# A minibinder against a glyoxylase-family hydrolase

The target was a Zn-dependent hydrolase of the glyoxylase family from Verrucomicrobiota.

Target sequence: MKEPIIYTGGELQTNAYLISGKHGYICIDAPQGITSFLKQKKIEVDSLLLTHGHFDHIWEARLIEKTFHCTVYVHPSDFNLVQNSGGVAYMGIKGAVAPPEEIIALPVLAGGSVHWGCNGVEFILFHIPGHSPGSVAFYVPRMHAVFCGDILFAGSIGRTDLPNGNFSALMEGIKNYLFSLPPQTVVYPGHGPSTTIQKEKETNPFFKEKD

Starting binder sequence: MTEKELMQKQLNFPAEFLWKAVLVGKLTKKEEDDWSKRFDDIFDDPQGTAKMIKNLLLELVEVVRQ

Computed backbone of the complex, before any changes:
């Protein structure tokens, strides 16, 4: 278990990640086109983990749920986003995304962390609000990897100036949880290339000149 | 709350779409600013409607889809 399978798709080139579990795969996020990719690659999904409830990360959550009969997890603070299809229904786009039929709450308390086992993989979950109210980073110590959606990017952070955003909470969560991880930990973001905790601590403009 | 107000204030979809389009290199920052002004003009106009916003979104999505 070393590197995830990476799928990037949809109009906004959203990343999803596939991790081998005890039974099939754990899928992290559900961008447009991923279900066809999974079928073509003959990848079976046991569990779908949503980093947050924005439209480009949940686009095919219902389709994955129905295709693989898998369990869908998201933080409860983003239930409203997921249930409203992250706003896609208001665009009038054909095939407005129906929400998953059953959503299971990730068990991390507000602003906290928790050890959590899923499909034979041990995670540490960090609830790091600010980009969305229910943003979660999924740390897998055995892989030396953190899957953080739109919390932290190579050279940037998630946008916080939209409704329900919170810059201070995002910055604090990154500093307290992500920057405390081993420096070689690979960061797998929701958009763009992977990076490391060390690289972002040293070069990310939002954290430069920390005393 | 009107549908236009909901689109602007609670879901904020046009602004998030534009920001992510720049993030992934589908639009330039200048293009984002130009699109943002077009959306703001409709949102700030008391005569602006949700239908006008939806039509502008369809135009934007088509440009990005290329």
């Amino acid at each position: 278990m070393k590197e995830p399978i990476i799928y990037t798709g949809g109009e906004l080139q959203t990343n999803a990640y596939l991790i081998s579990g005890k039974h099939g795969y754990i899928c992290i996020d559900a961008p447009q086109g991923i279900t066809s990719f999974l079928k073509q690659k003959k990848i079976e999904v046991d569990s779908l983990l949503l980093t947050h409830g924005h439209f480009d990360h949940i686009w095919e959550a219902r389709l994955i749920e129905k295709t693989f009969h898998c369990t869908v997890y998201v933080h409860p603070s983003d239930f409203n986003l997921v249930q409203n299809s992250g706003g896609v229904a208001y665009m009038g786009i054909k095939g407005a995304v129906a929400p998953p039929e059953e959503i299971i709450a990730l068990p991390v308390l507000a602003g906290g962390s928790v050890h959590w086992g899923c499909n034979g993989v041990e995670f540490i979950l960090f609830h790091i609000p600010g980009h969305s109210p229910g943003s979660v980073a999924f740390y897998v110590p055995r892989m030396h990897a953190v899957f953080c959606g739109d919390i932290l990017f190579a050279g940037s952070i998630g946008r916080t100036d939209l409704p329900n955003g919170n810059f201070s909470a995002l910055m604090e969560g990154i500093k307290n949880y992500l920057f405390s991880l081993p420096p070689q930990t690979v960061v797998y973001p929701g958009h763009g290339p992977s990076t490391t905790i060390q690289k972002e601590k040293e070069t990310n403009p939002f954290f430069k000149e920390k005393d | 709350m009107t549908e236009k107000e909901l689109m602007q204030k609670q879901l904020n979809f046009p602004a998030e779409f534009l920001w992510k389009a720049v993030l992934v290199g589908k639009l330039t920052k200048k293009e984002e600013d130009d699109w943002s002004k077009r959306f703001d003009d409709i949102f700030d106009d008391p005569q602006g409607t949700a239908k006008m916003i939806k039509n502008l979104l369809l135009e934007l999505v088509e440009v990005v889809r290329q």

All structures and effects on binding described here came from computational prediction, and none was measured in a laboratory.

## The middle of helix 1

In trial 1, there was reason to expect that E3I/E16W/V24M made binding weaker than in the starting design. All three positions lay on the binder's helix 1. E3 had only grazed target Y90, E16 had formed a hydrogen bond to target H54, and V24 had rested against target L12, Q13 and H191. The variant could not be placed on the target with confidence. Larger side chains at 16 or 24 may have crowded the interface, but no single substitution could be blamed.

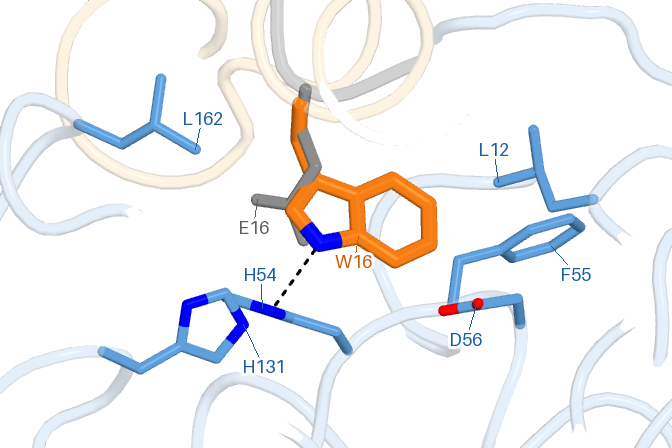
E16W is shown near target L12, H54, F55, D56, H131 and L162, with the old side chain gray, the new one orange and the target's residues blue. These views use one predicted model apiece and draw its polar contacts as dashes; only those that persist from model to model count as bonds in the text.

In trial 2, N12I was predicted to be roughly neutral for binding relative to the running best, still the starting design. Binder N12 had touched the target's loop residues L162 and P163. Isoleucine kept only P163, and binder L6 lost its contact with target Y90. Greater hydrophobicity alone apparently offered little when the side chain reached no new surface, and the substitution was not kept.

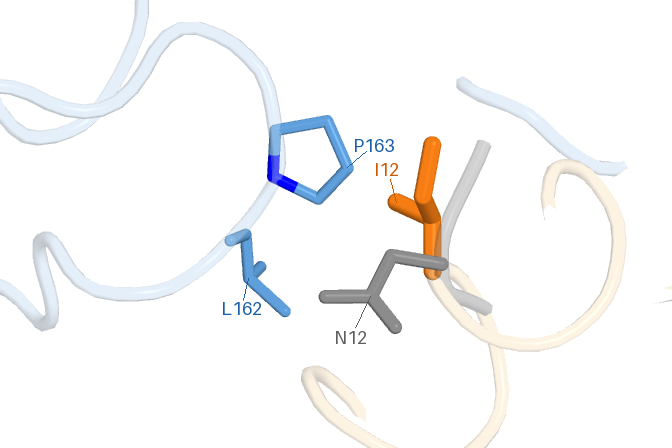
N12I is shown beside target L162 and P163.

In trial 3, the model indicated that F13H weakened the interface. Binder F13 had lain against target F55, V88 and M91, a nonpolar patch, and with histidine there no reliable binding arrangement emerged. Histidine preserved a flat ring but brought polar nitrogens, which were probably costly to bury among side chains with little to offer in hydrogen bonds.

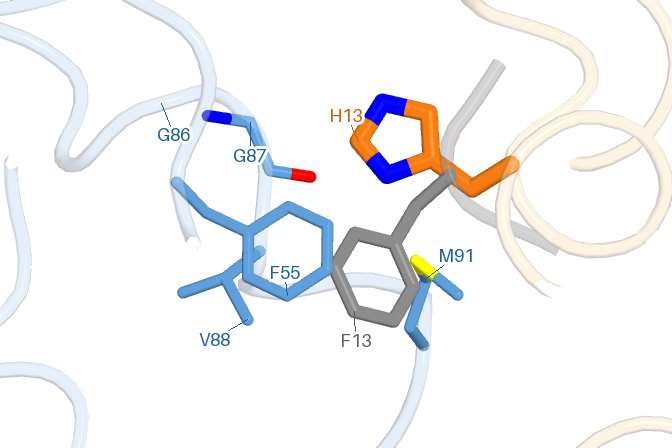
F13H is shown among target F55, G86, G87, V88 and M91.

In trial 4, there was reason to expect that N12W made binding stronger. Where asparagine had met target L162 and P163, tryptophan gave up L162, kept P163 and extended to H54, L81, G86 and G87. Binder F13 also gained contact with target G87, while binder L6 lost target Y90. The broad indole ring plausibly spanned surface that isoleucine had not reached, including backbone left accessible by the glycines. N12W was carried forward as the running best.

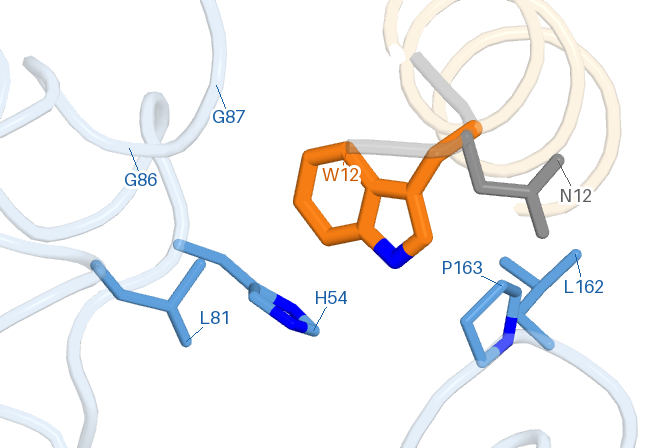
N12W is shown with target H54, L81, G86, G87, L162 and P163.

## Helix 3 and the flanks of the site

In trial 5, Q10V/E32A/L58V was predicted to be detrimental to binding relative to the running best. On binder helix 1, Q10 had hydrogen-bonded to the backbone of target Y90 and leaned against Y90 and M91. The other contacts had been marginal, with E32 on binder helix 2 brushing target R159 and L58 on helix 3 brushing target I93. The variant's position on the target was uncertain. Because a valine side chain cannot form a hydrogen bond, Q10V was the natural suspect, although it was not tested alone.

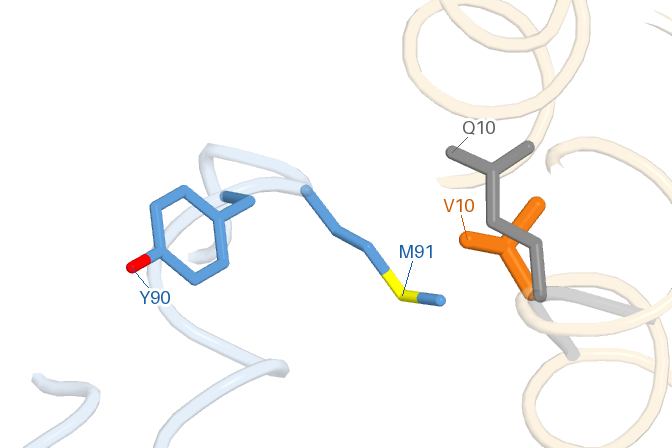
Q10V is shown next to target Y90 and M91.

In trial 6, the model indicated that V24Q/K54T/R65M greatly weakened the interface. Binder V24 had sat against target L12 and H191. On binder helix 3, K54 had lain along target M91 and hydrogen-bonded to the backbone of G92, while R65 had formed a salt bridge with target E11. No dependable complex was obtained. Together, the substitutions put a polar amide into a packing site, shortened a long hydrogen-bond donor and removed a paired charge, and any of these could have contributed.

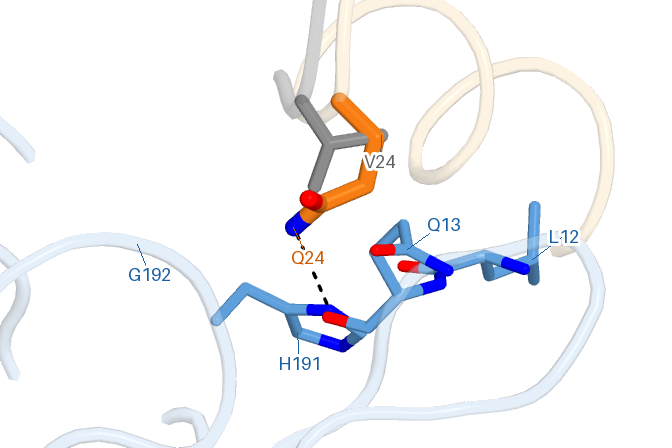
V24Q is shown near target L12, Q13, H191 and G192.

In trial 7, there was reason to expect that L57F made binding neither appreciably stronger nor weaker. Leucine on binder helix 3 had touched target M91, and phenylalanine reached both M91 and I93. Elsewhere, binder P14 gained target M91 and binder A15 lost target L162. The position seemed to have room for a larger hydrophobic group without much to gain from it. The N12W design remained the running best.

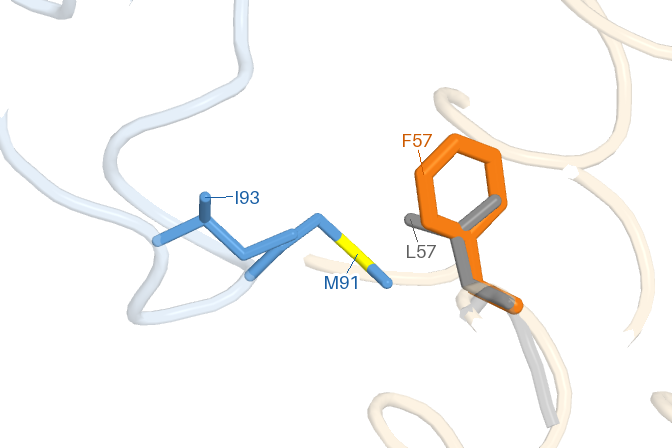
L57F is shown beside target M91 and I93.

## Along the target's histidines and loops

In trial 8, E16N was predicted to be detrimental to binding relative to the running best. Binder E16 had hydrogen-bonded to target H54 and H131 and touched L162, though its charge lay close to that of the similarly acidic target D150. Asparagine retained only the L162 contact. Binder Q10 also stopped packing against target Y90, as did binder A15 against target L162. Removing the negative charge apparently did not compensate for a side chain too short to engage the histidines.

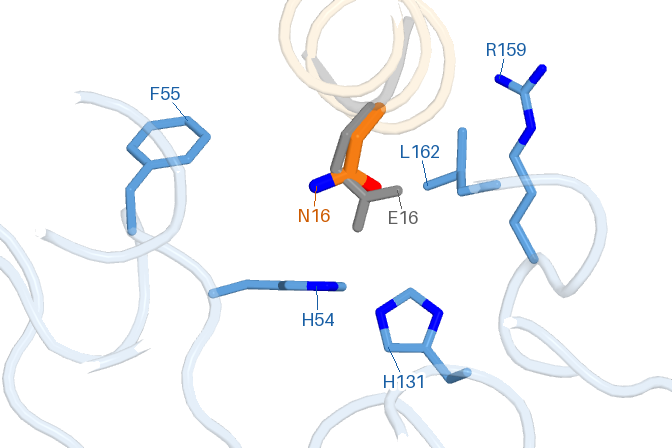
E16N is shown with target H54, F55, H131, R159 and L162.

In trial 9, the model indicated that A15W weakened the interface. On binder helix 1, A15 had nestled against target L162 while its backbone hydrogen-bonded to target R159. The tryptophan variant had no well-defined placement. A backbone hydrogen bond requires a close approach, so there was probably too little room for an indole at this point on the helix.

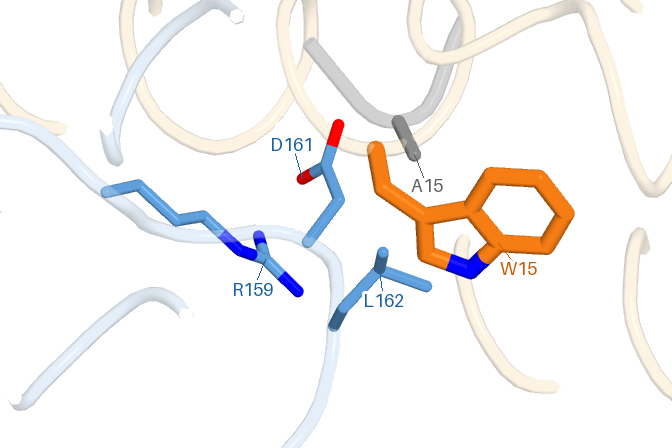
A15W is shown near target R159, D161 and L162.

In trial 10, there was reason to expect that K26A made binding weaker. K26, in the loop after binder helix 1, had rested on target Q13. Alanine made no persistent contact with the target, and binder F13 lost its contact with target G87. The long lysine side chain may have helped to steady this edge of the interface, even without a salt bridge.

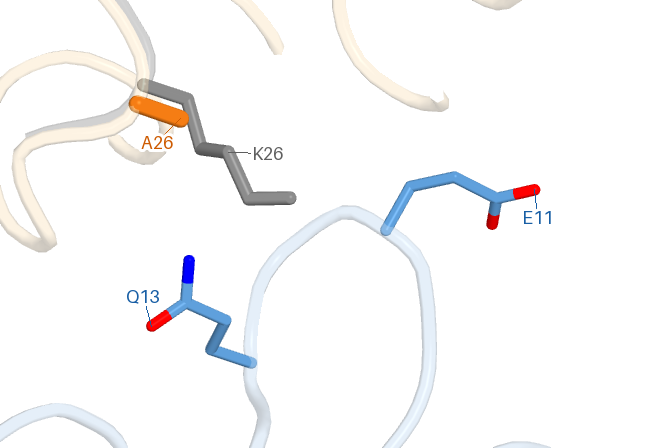
K26A is shown beside target E11 and Q13.

In trial 11, F13V/K20H/L23H was predicted to be highly detrimental to binding relative to the running best. Along binder helix 1, F13 had covered target F55, G87, V88 and M91, and L23 had met target F153 and H191. Between them, K20 had formed salt bridges with target D56 and D150 while lying against L12 and H191. The variant could not be positioned reliably. Histidine, shorter than lysine and mostly uncharged, was unlikely to preserve those salt bridges, but its effect could not be separated from the changes at the two hydrophobic positions.

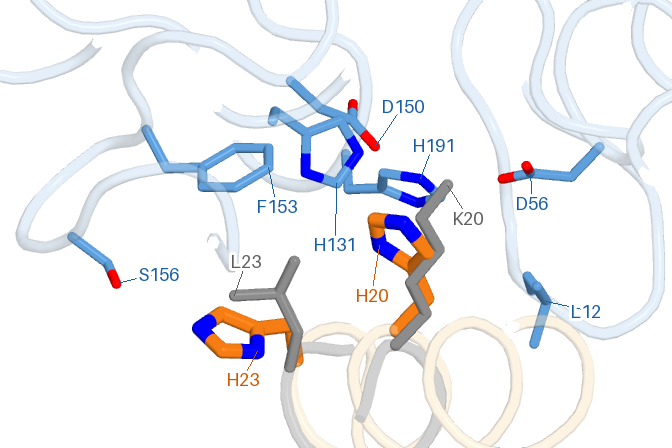
K20H and L23H are shown among target L12, D56, H131, D150, F153, S156 and H191.

## The contact faces of helices 1 and 3

In trial 12, the model indicated that Q10W/F13D/E16K severely weakened the interface. Binder Q10 had bonded to the backbone of target Y90, binder F13 had occupied the nonpolar patch, and binder E16 had bonded to target H54 and H131. With no trustworthy complex for the variant, the explanation rested on chemistry. Aspartate would have placed a charge against target F55 and M91, while tryptophan and lysine might not have reproduced the earlier hydrogen bonds. Their separate contributions remained unknown.

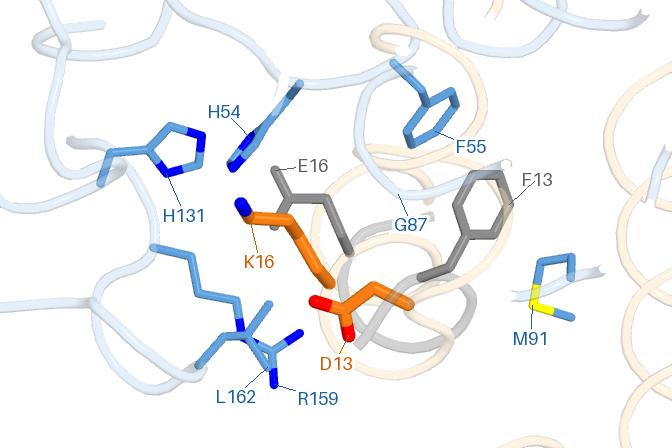
F13D and E16K are shown with the variant laid onto the earlier design's pose, near target H54, F55, G87, M91, H131, R159 and L162.

In trial 13, there was reason to expect that R65Y made binding weaker. Near the end of binder helix 3, R65 had lain against target E11 and paired with its negative charge. With tyrosine, the binding arrangement became uncertain. A neutral aromatic ring could not replace the salt bridge, which suggested that this charge pair mattered despite its place near the end of the chain.

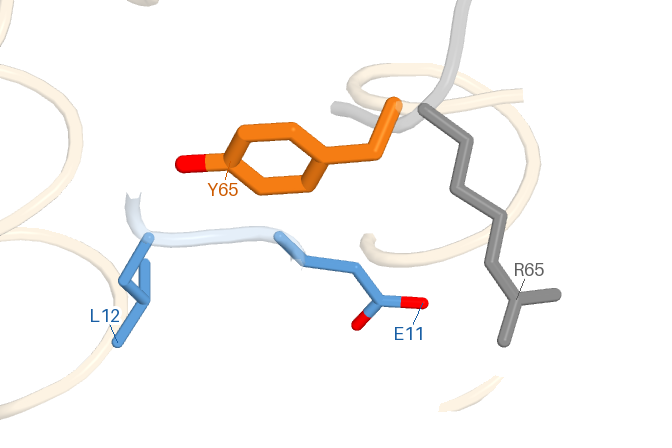
R65Y is shown next to target E11 and L12.

In trial 14, F13L was predicted to be highly beneficial for binding relative to the running best. Leucine met the same target residues as phenylalanine had, namely F55, G87, V88 and M91. The gains appeared elsewhere, as binder L6, P14 and K54 picked up contacts with target Y90, M91 and I93, respectively. The unchanged partners at position 13 did not explain so large an effect. Possibly a smaller side chain that, unlike histidine, remained wholly nonpolar let the surrounding surfaces settle together. F13L joined N12W in the running best.

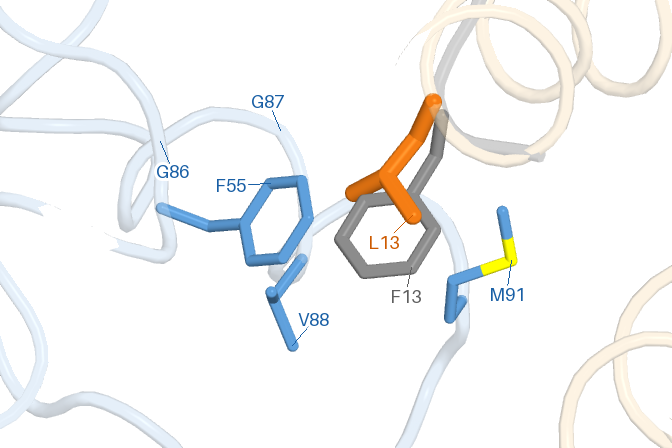
F13L is shown among target F55, G86, G87, V88 and M91.

In trial 15, the model indicated that K54M greatly weakened the interface. Lysine on binder helix 3 had stretched across target M91 and I93, whereas methionine touched only M91. Binder L58 gained target I93, but on helix 1, L6 and K9 lost target Y90 and L13 lost target G87. These scattered losses suggested a shift in how the binder sat. Lysine had made no salt bridge with the target, and its own contacts did not fully account for the size of the effect.

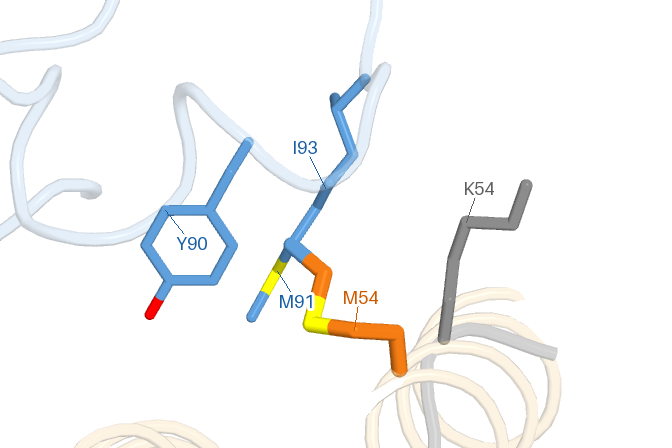
K54M is shown with target Y90, M91 and I93.

In trial 16, there was reason to expect that E16M/K51E/L57F made binding stronger. Binder M16 replaced glutamate's hydrogen bonds to target H54 and H131 with packing against the same histidines, and still touched L162. On binder helix 3, position 51 had no lasting target contact before or after, and F57 met target M91 as leucine had. Binder W12 lost target L81 and G86, and binder L13 lost target G87.

Methionine plausibly supplied the reach that asparagine had lacked while removing the repulsion from target D150. The credit could not be assigned, however, since neither E16M nor K51E was tested alone and L57F had appeared neutral only in an earlier design. All three substitutions were carried forward.

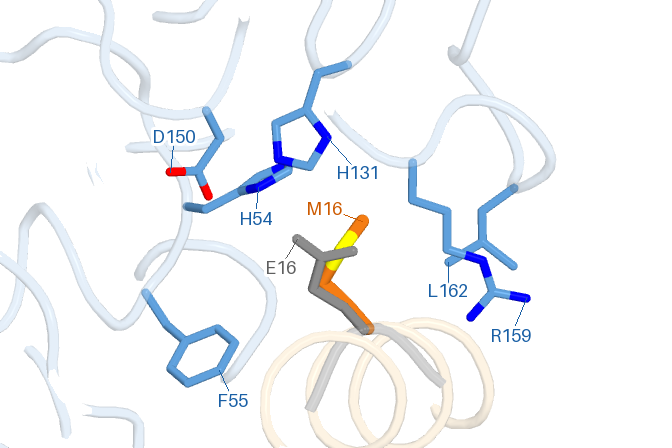
E16M is shown near target H54, F55, H131, D150, R159 and L162.

## The whole interface

The best design overall carried N12W/F13L/E16M/K51E/L57F. It was predicted to bind far better than the starting design, and its interface was modelled with confidence.

Final binder sequence: MTEKELMQKQLWLPAMFLWKAVLVGKLTKKEEDDWSKRFDDIFDDPQGTAEMIKNLFLELVEVVRQ

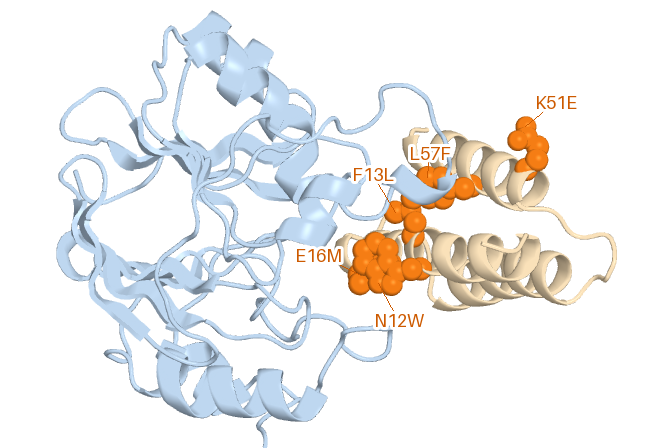
The whole final complex is shown with the target pale blue, the binder pale orange and the side chains that differ from the start as orange spheres.

The predictions favored an interface carried mainly by binder helix 1, with side chains matched to each site in size as well as polarity. They preferred a broad aromatic ring at position 12, against target H54, G87 and L162, and leucine at 13, against target F55, V88 and M91. Position 16 appeared to need enough length to reach target H54 and H131, which uncharged methionine provided in the best design. Position 15, close to target R159, fared better as a small residue.

Other helix 1 contacts persisted without being tested individually. Binder Q10 bonded to the backbone of target Y90, and binder K20 paired with target D56 and D150. The binder's hydrophobic F17, W19, L23 and V24 covered a surface that included target L12, F55, F153 and H191. Beyond this helix, the predictions favored long, basic side chains, with binder K26 at target Q13, binder K54 at target M91 and binder R65 at target E11. Binder position 57 accepted either leucine or phenylalanine.

The predictions argued against polar or charged groups at binder position 13, great bulk at 15, a short side chain at 16, and the loss of the basic residues at 26, 54, 65 and probably 20.